# Minibinder design against a bacterial SpoVT-AbrB domain-containing protein

Target sequence: MKKGDHMNETQRSGIIRRFDDLGRIVVPREIRKLLQLHEGDAMEVSVAGNSIRLDRHQPLRFWEALCGPCLTAFCRNFQLACAICDTEHVLASRVTTIPKGSMLSQTVKDHIRALEPYFYSPGSQIPLLEDGSHMIDTLFPAGTKGQPIGAVVLPHYRTVTEEERICARLLADILTETIIQEEKNI

Starting binder sequence: MDREEMERILFEMSEEVREGERKAANREFTPEELEEFRRFARRMKERVEELAERLLETATPEERAEIEEFRLNAFHYHIAFAGISPFARRQLAQ

Here is the predicted structure of the unmutated complex.
Amino acid sequence: MKKGDHMNETQRSGIIRRFDDLGRIVVPREIRKLLQLHEGDAMEVSVAGNSIRLDRHQPLRFWEALCGPCLTAFCRNFQLACAICDTEHVLASRVTTIPKGSMLSQTVKDHIRALEPYFYSPGSQIPLLEDGSHMIDTLFPAGTKGQPIGAVVLPHYRTVTEEERICARLLADILTETIIQEEKNI
Amino acid sequence: MDREEMERILFEMSEEVREGERKAANREFTPEELEEFRRFARRMKERVEELAERLLETATPEERAEIEEFRLNAFHYHIAFAGISPFARRQLAQ
Repeated sequence: MKKGDHMNETQRSGIIRRFDDLGRIVVPREIRKLLQLHEGDAMEVSVAGNSIRLDRHQPLRFWEALCGPCLTAFCRNFQLACAICDTEHVLASRVTTIPKGSMLSQTVKDHIRALEPYFYSPGSQIPLLEDGSHMIDTLFPAGTKGQPIGAVVLPHYRTVTEEERICARLLADILTETIIQEEKNI
Repeated sequence: MDREEMERILFEMSEEVREGERKAANREFTPEELEEFRRFARRMKERVEELAERLLETATPEERAEIEEFRLNAFHYHIAFAGISPFARRQLAQ
């Protein structure tokens, strides 16, 4: 039962887990590490033929097409890094190599869910990503009370000017109005 | 029992979003399918609000938190429908 001549293919040998009496099943740690899944990650559960499929929950994926041009215009005009996020992940960014779907730090998620902006302070720096990277200068949440959608975030590479912040807030408001209007018009 | 209906609604929405994403990504929507997709989204929005409103009338504090999380999860699926629909419409116009 062991064809050990291909040890680098251990994930192909199959890992068996059992549902418990509440319908729970453990995703093996090696698979979670391979796919960079962490405690609290939102997963969408679906049926694929005779299989259960788990995918990252990314409700704003198709809004990415809107985010790209907006980010390009913003960053060209201000020479400033910018990212757009949903409530869990980075959707798009400019300036840095932040992969799509990068998980937000818990502090950023909390700001987004509470619709609370953040402004850089030397004594209270917060990272954009859950791995502790990309300290942020400015965060403006997108959404309305009770309906958080995401955020516009400016990484802290330099002090952000008042003009840049006003435009970042406007961008977050435009995203909010655009998304809400389309949700209402469907 | 009411938990089962909330789960059923979210499951139905997630399946339709996934299928819509696939069709949009592969340029497979017909005009009739896109209109049905939009109708589904509107119907589910009504189902979510109807169920949440009814459940909230007699909810304990614990149940209220669950119902509000349900409403938020459903809202995020509605946003997904709203993102797919205009993208697919633009594809059909070309």

All structures and outcomes here come from computational prediction, and real binding may differ.

## 1. F75M+G83S

The F75M+G83S mutant is far inferior to the parent sequence by the score. Binder F75, in helix 3, lies against target Q147, I149 and I180, while G83 only grazes target F62 and W63. The mutant cannot be placed reliably on the target. Losing the aromatic ring or adding a side chain at 83 could be responsible, and the pair does not separate the two.

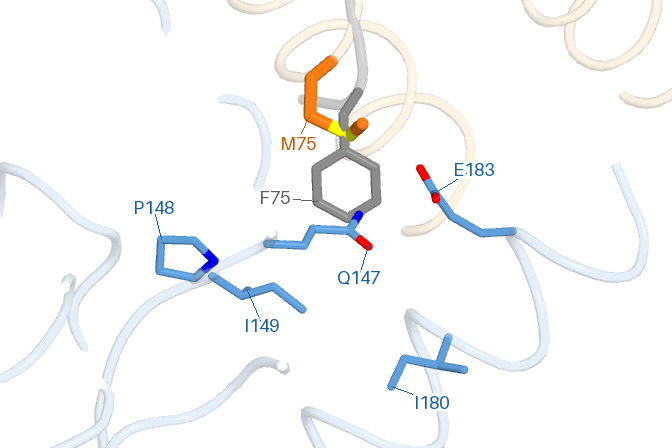
F75M near target Q147, I149 and I180, with the old side chain in gray, the new one in orange and target residues in blue. Here and below, any dashes link polar atoms that lie close in one sampled model; the discussion ignores those that don't recur across predictions.

## 2. F75V+A80P

By the score, F75V+A80P is also much inferior, and its binding mode is uncertain. Valine is probably too short to cover the target surface under F75. Proline replaces an alanine that touches target P59 and could distort helix 3, so either mutation may be at fault.

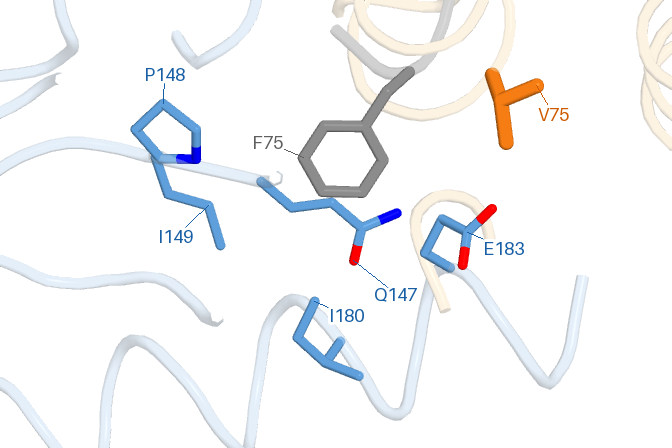
F75V overlaid on the parent pose, near target Q147, I149 and I180.

## 3. E15M

E15M is level with the parent sequence, which is kept. Binder E15 in helix 1 just brushes target S46 and V47, and methionine finds no lasting contact. A few contacts shift elsewhere, but this position seems too peripheral to reward a hydrophobic side chain.

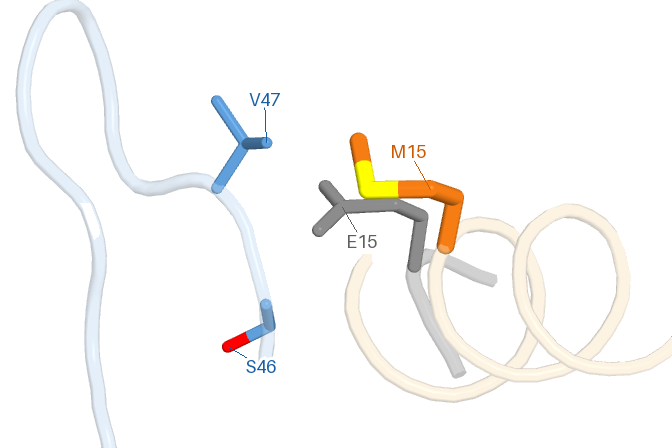
E15M beside target S46 and V47.

## 4. I79L

The score is essentially unchanged by I79L, and isoleucine stays. Binder I79 in helix 3 nestles among target L60, W63, I149 and I179, with a backbone hydrogen bond to W63. Leucine keeps that bond and the packing with L60 and I149. Its similar size and hydrophobicity apparently suffice, despite the lost packing with W63 and I179.

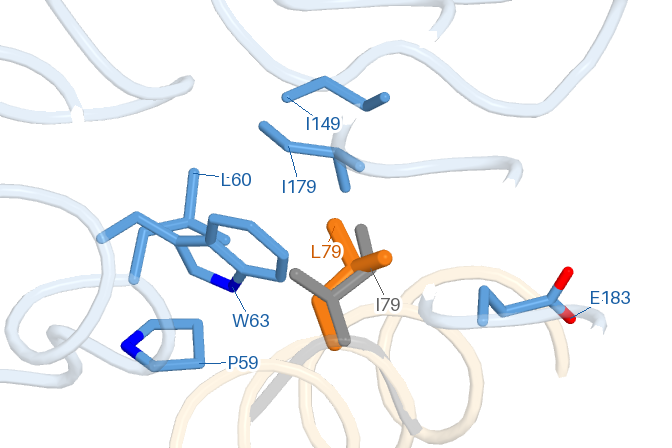
I79L among target L60, W63, I149 and I179.

## 5. I79W

With I79W, the design is far inferior by the score. No dependable complex is predicted. The hydrophobic pocket that accepts isoleucine or leucine probably lacks room for the two rings of tryptophan.

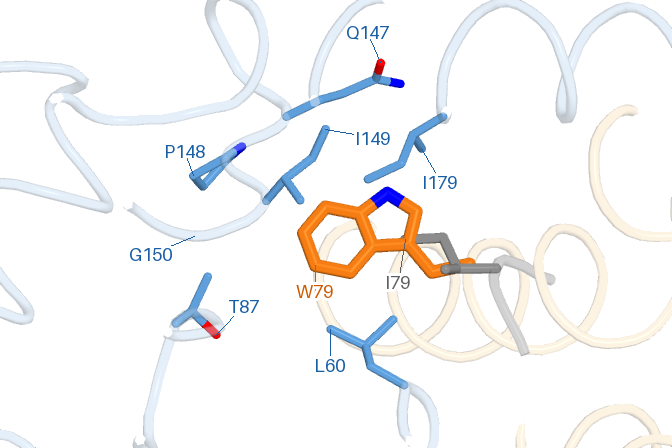
I79W near target L60, I149 and I179.

## 6. K45Y

K45Y is inferior to the parent sequence by a wide margin. Binder K45 in helix 2 forms a salt bridge with target E183, whereas the tyrosine mutant has no well-defined placement. Losing the positive charge is a plausible cause, although the bulky ring may contribute.

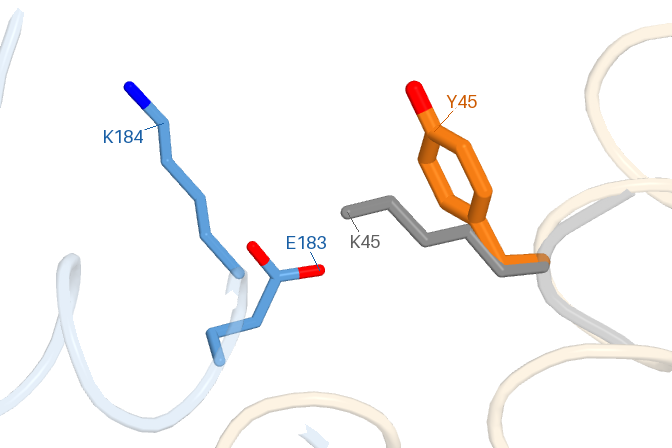
K45Y overlaid on the parent pose, near target E183 and K184.

## 7. E15T

E15T scores about the same as the parent sequence and is not adopted. Like methionine, threonine loses the faint contact with target S46 and V47. Elsewhere, binder S14 gains a hydrogen bond to target E44 and I79 loses its packing with target W63. Acidic, hydrophobic and small polar residues all appear acceptable at 15.

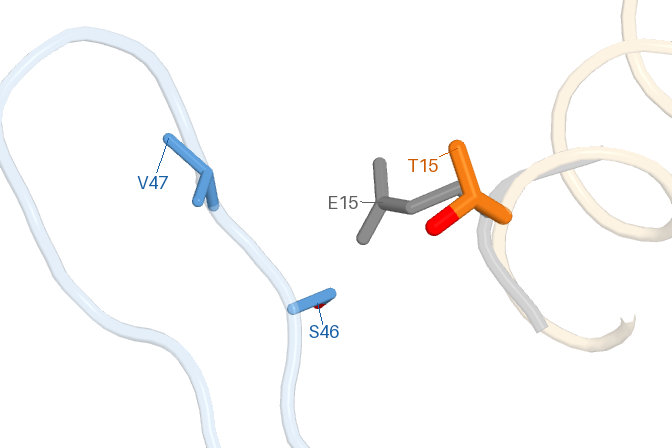
E15T beside target S46 and V47.

## 8. F75N

The F75N mutant is greatly inferior by the score. The model cannot settle on how it meets the target. A small polar amide is likely a poor substitute for a phenyl ring against the hydrophobic side chains of target I149 and I180.

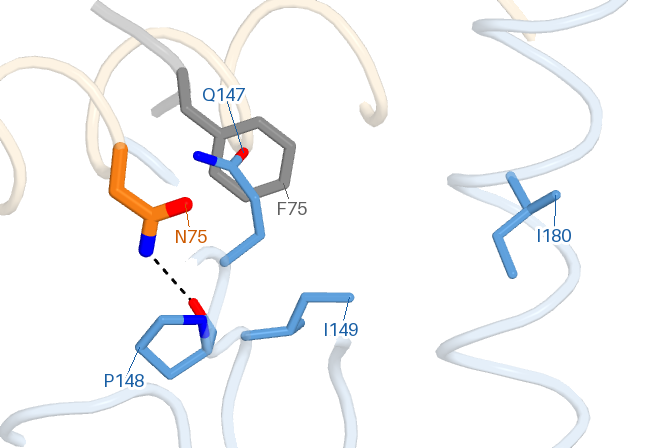
F75N near target Q147, I149 and I180.

## 9. F75V

On its own, F75V is far inferior to the parent sequence. Its placement is again uncertain, so A80P is not needed to account for the result of mutant 2. Valine is hydrophobic, which suggests that spanning target Q147, I149 and I180 also takes size or a flat shape.

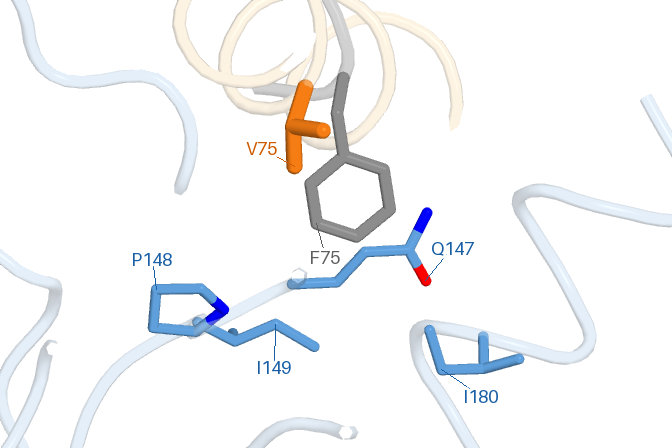
F75V overlaid on the parent pose, near target Q147, I149 and I180.

## 10. Y77H

Y77H is superior by the score and becomes the parent sequence. Binder Y77 in helix 3 rests on target E44 and H57, while the smaller histidine only skims E44. Binder S14 gains a hydrogen bond to E44, I79 trades packing on target W63 for E183, and A24 leaves target F62. Binder R18 also no longer sits near the like charge of target R53.

The smaller ring may let the binder settle more comfortably. However, several of these shifts also occur in the neutral E15 mutants, so the contacts do not fully explain the gain.

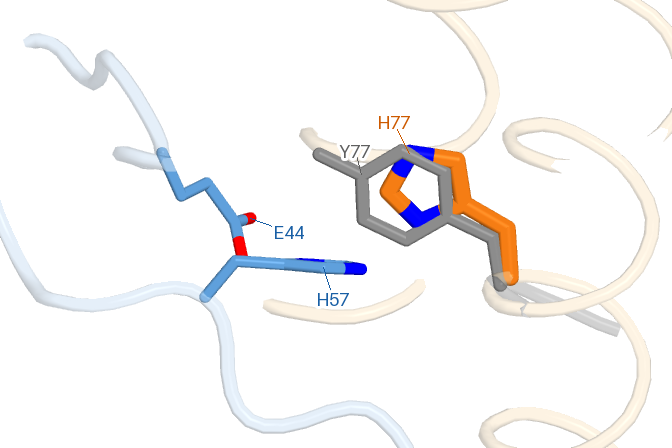
Y77H beside target E44 and H57.

## 11. A82M

A82M is markedly inferior to the new parent sequence. Binder A82 in helix 3 fits against target E182 and E183, and with methionine the complex is no longer predicted with confidence. The helices probably approach too closely here for a long side chain.

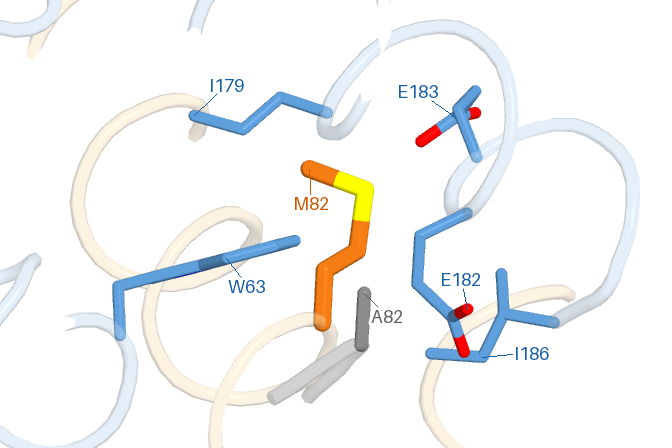
A82M near target W63, I179, E182 and E183.

## 12. R38I

By the score, R38I is inferior. Binder R38 in helix 2 hydrogen-bonds to the backbone of target N185 and leans on the terminal I186. Isoleucine preserves the packing but has no side-chain donor, so the missing hydrogen bond is the likely cost.

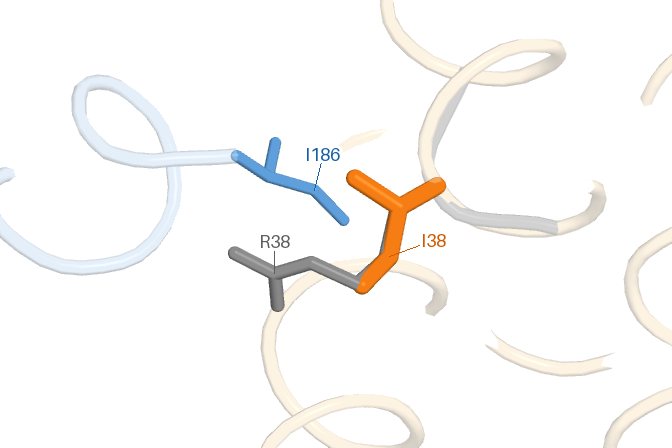
R38I beside target I186, with the old binder overlaid on the new pose.

## 13. R18M+E21Y

The helix 1 mutant R18M+E21Y is inferior to the parent sequence. In the parent, R18 hydrogen-bonds to the backbone of target V47, and E21 forms a salt bridge with target R61 while touching F62. M18 instead lies against target D55, and Y21 against R61 and F62. Packing seems a poor exchange for the two polar interactions, even with a new hydrogen bond from binder H77 to target E44. Neither mutation can be blamed individually.

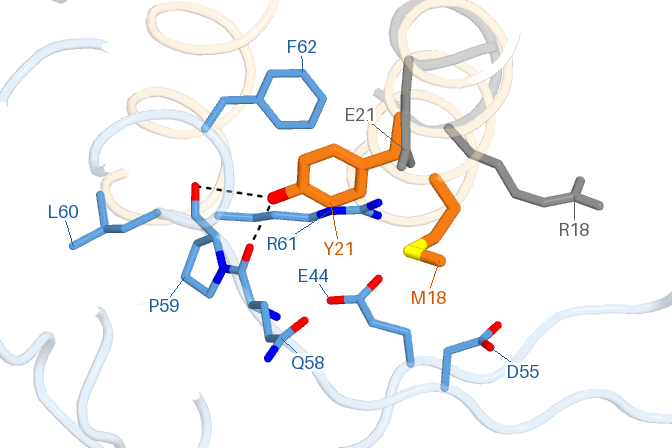
R18M+E21Y near target D55, R61 and F62.

## 14. F75L

F75L proves far inferior by the score. Even this sizeable hydrophobic replacement leaves the binder without a reliable position on the target. Together with the other mutants at 75, it suggests that target Q147, I149 and I180 favor the broad aromatic face of phenylalanine.

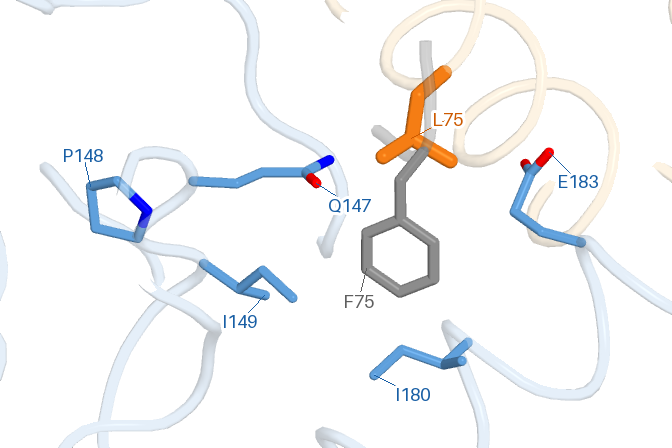
F75L near target Q147, I149 and I180.

## 15. F81L+P86A

F81L+P86A is superior to the parent sequence and replaces it, retaining Y77H. Both mutations are in helix 3. F81 packs against target I186, which leucine hardly reaches, and A86 keeps the contact P86 makes with target E182. Elsewhere, binder A24, F75 and I79 pick up contacts with target F62, E183 and I149, respectively.

Removing proline may regularize the helix, and the smaller leucine may allow closer seating. The gain can only be assigned to the pair.

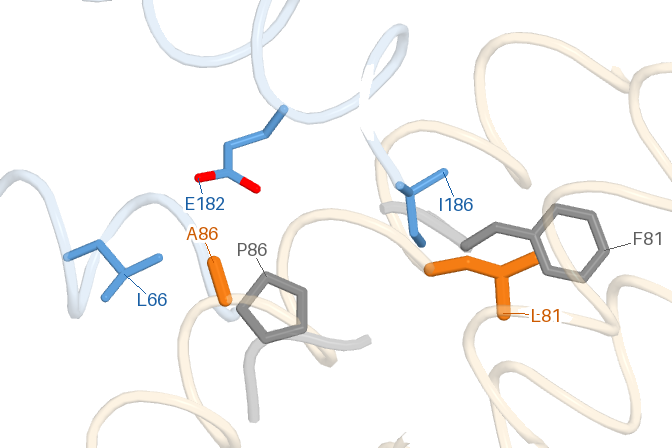
F81L+P86A near target L66, E182 and I186.

## 16. S85Y

The S85Y mutant is inferior by the score. Serine and tyrosine at this helix 3 position both contact target I186, and binder A82 now touches it too. However, binder R38 loses its hydrogen bond to target N185, and binder A80 and R90 lose contact with target P59 and L66. The large ring may nudge the binder out of place.

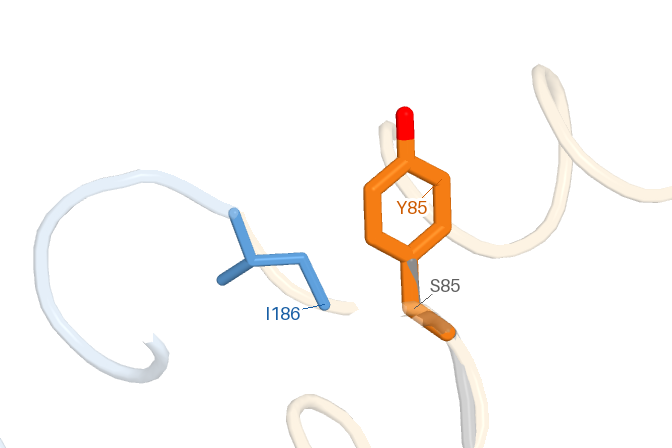
S85Y beside target I186, with the old binder overlaid on the new pose.

## 17. R39E

R39E makes no appreciable difference to the score, and the parent sequence stands. Neither residue at this helix 2 position holds a contact with the target, which probably explains why charge reversal is tolerated.

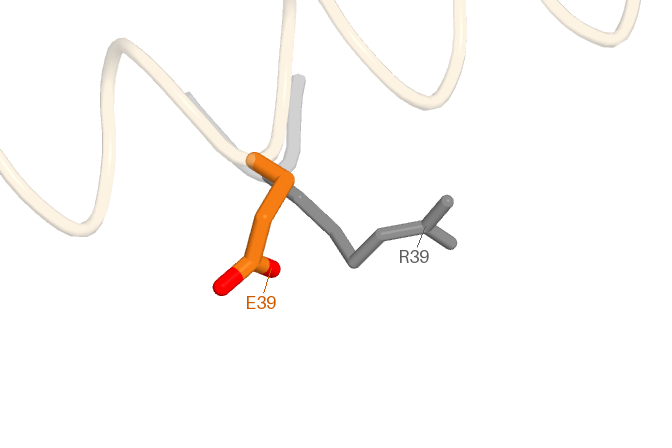
R39E, with no target residue close enough to be drawn.

## 18. A80I

A80I is on a par with the parent sequence and is not carried forward. Alanine and isoleucine in helix 3 both rest on target P59. There appears to be room for the larger side chain, but it gains no new partner.

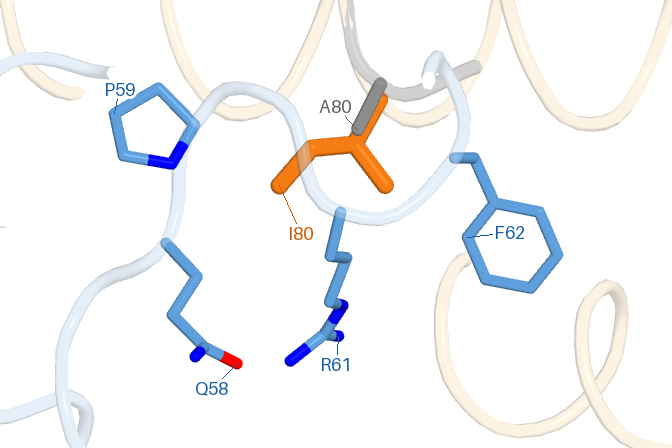
A80I beside target P59, with Q58, R61 and F62 nearby.

## Final design and what the target favors

The best design is Y77H+F81L+P86A, which is far superior to the starting binder by the score and has a confidently predicted interface.

Final binder sequence: MDREEMERILFEMSEEVREGERKAANREFTPEELEEFRRFARRMKERVEELAERLLETATPEERAEIEEFRLNAFHHHIALAGISAFARRQLAQ

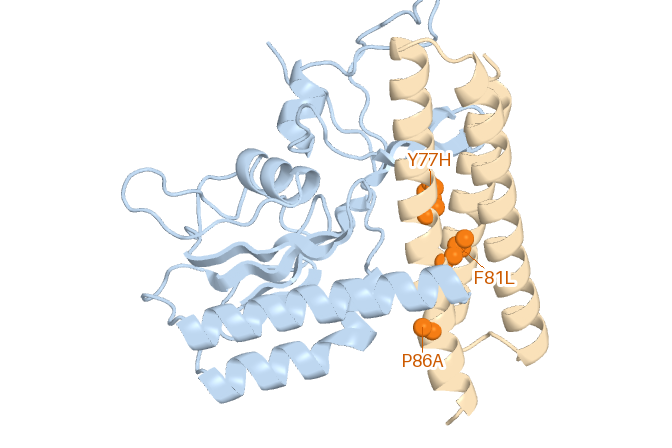
The final complex, with the target in pale blue, the binder in pale orange and the side chains changed from the start as orange spheres.

The predictions favor an interface built around binder helix 3. Position 75 wants phenylalanine against target Q147, I149 and I180, and position 79 wants a medium aliphatic residue, isoleucine or leucine, against target L60 and I149. A small side chain suits position 82, facing target E182 and E183, and position 85, facing I186. Histidine is preferred to tyrosine at 77, and L81 with A86 is favored as a pair. Binder H76 on target P59, T87 and P148, and F87 on target F62, A65 and L66, extend the modelled interface but are untested by mutation.

Around this core, the predictions favor keeping charged side chains: binder K45 for target E183, R38 for the backbone of target N185 and, on the evidence of a double mutant, at least one of R18 and E21, the latter pairing with target R61. Binder positions 15 and 39 tolerate the mutations tried, and 80 accepts alanine or isoleucine. For predicted binding, the changes to avoid are non-aromatic residues at 75, added bulk at 79, 82 or 85, and trading these salt bridges and hydrogen bonds for packing alone.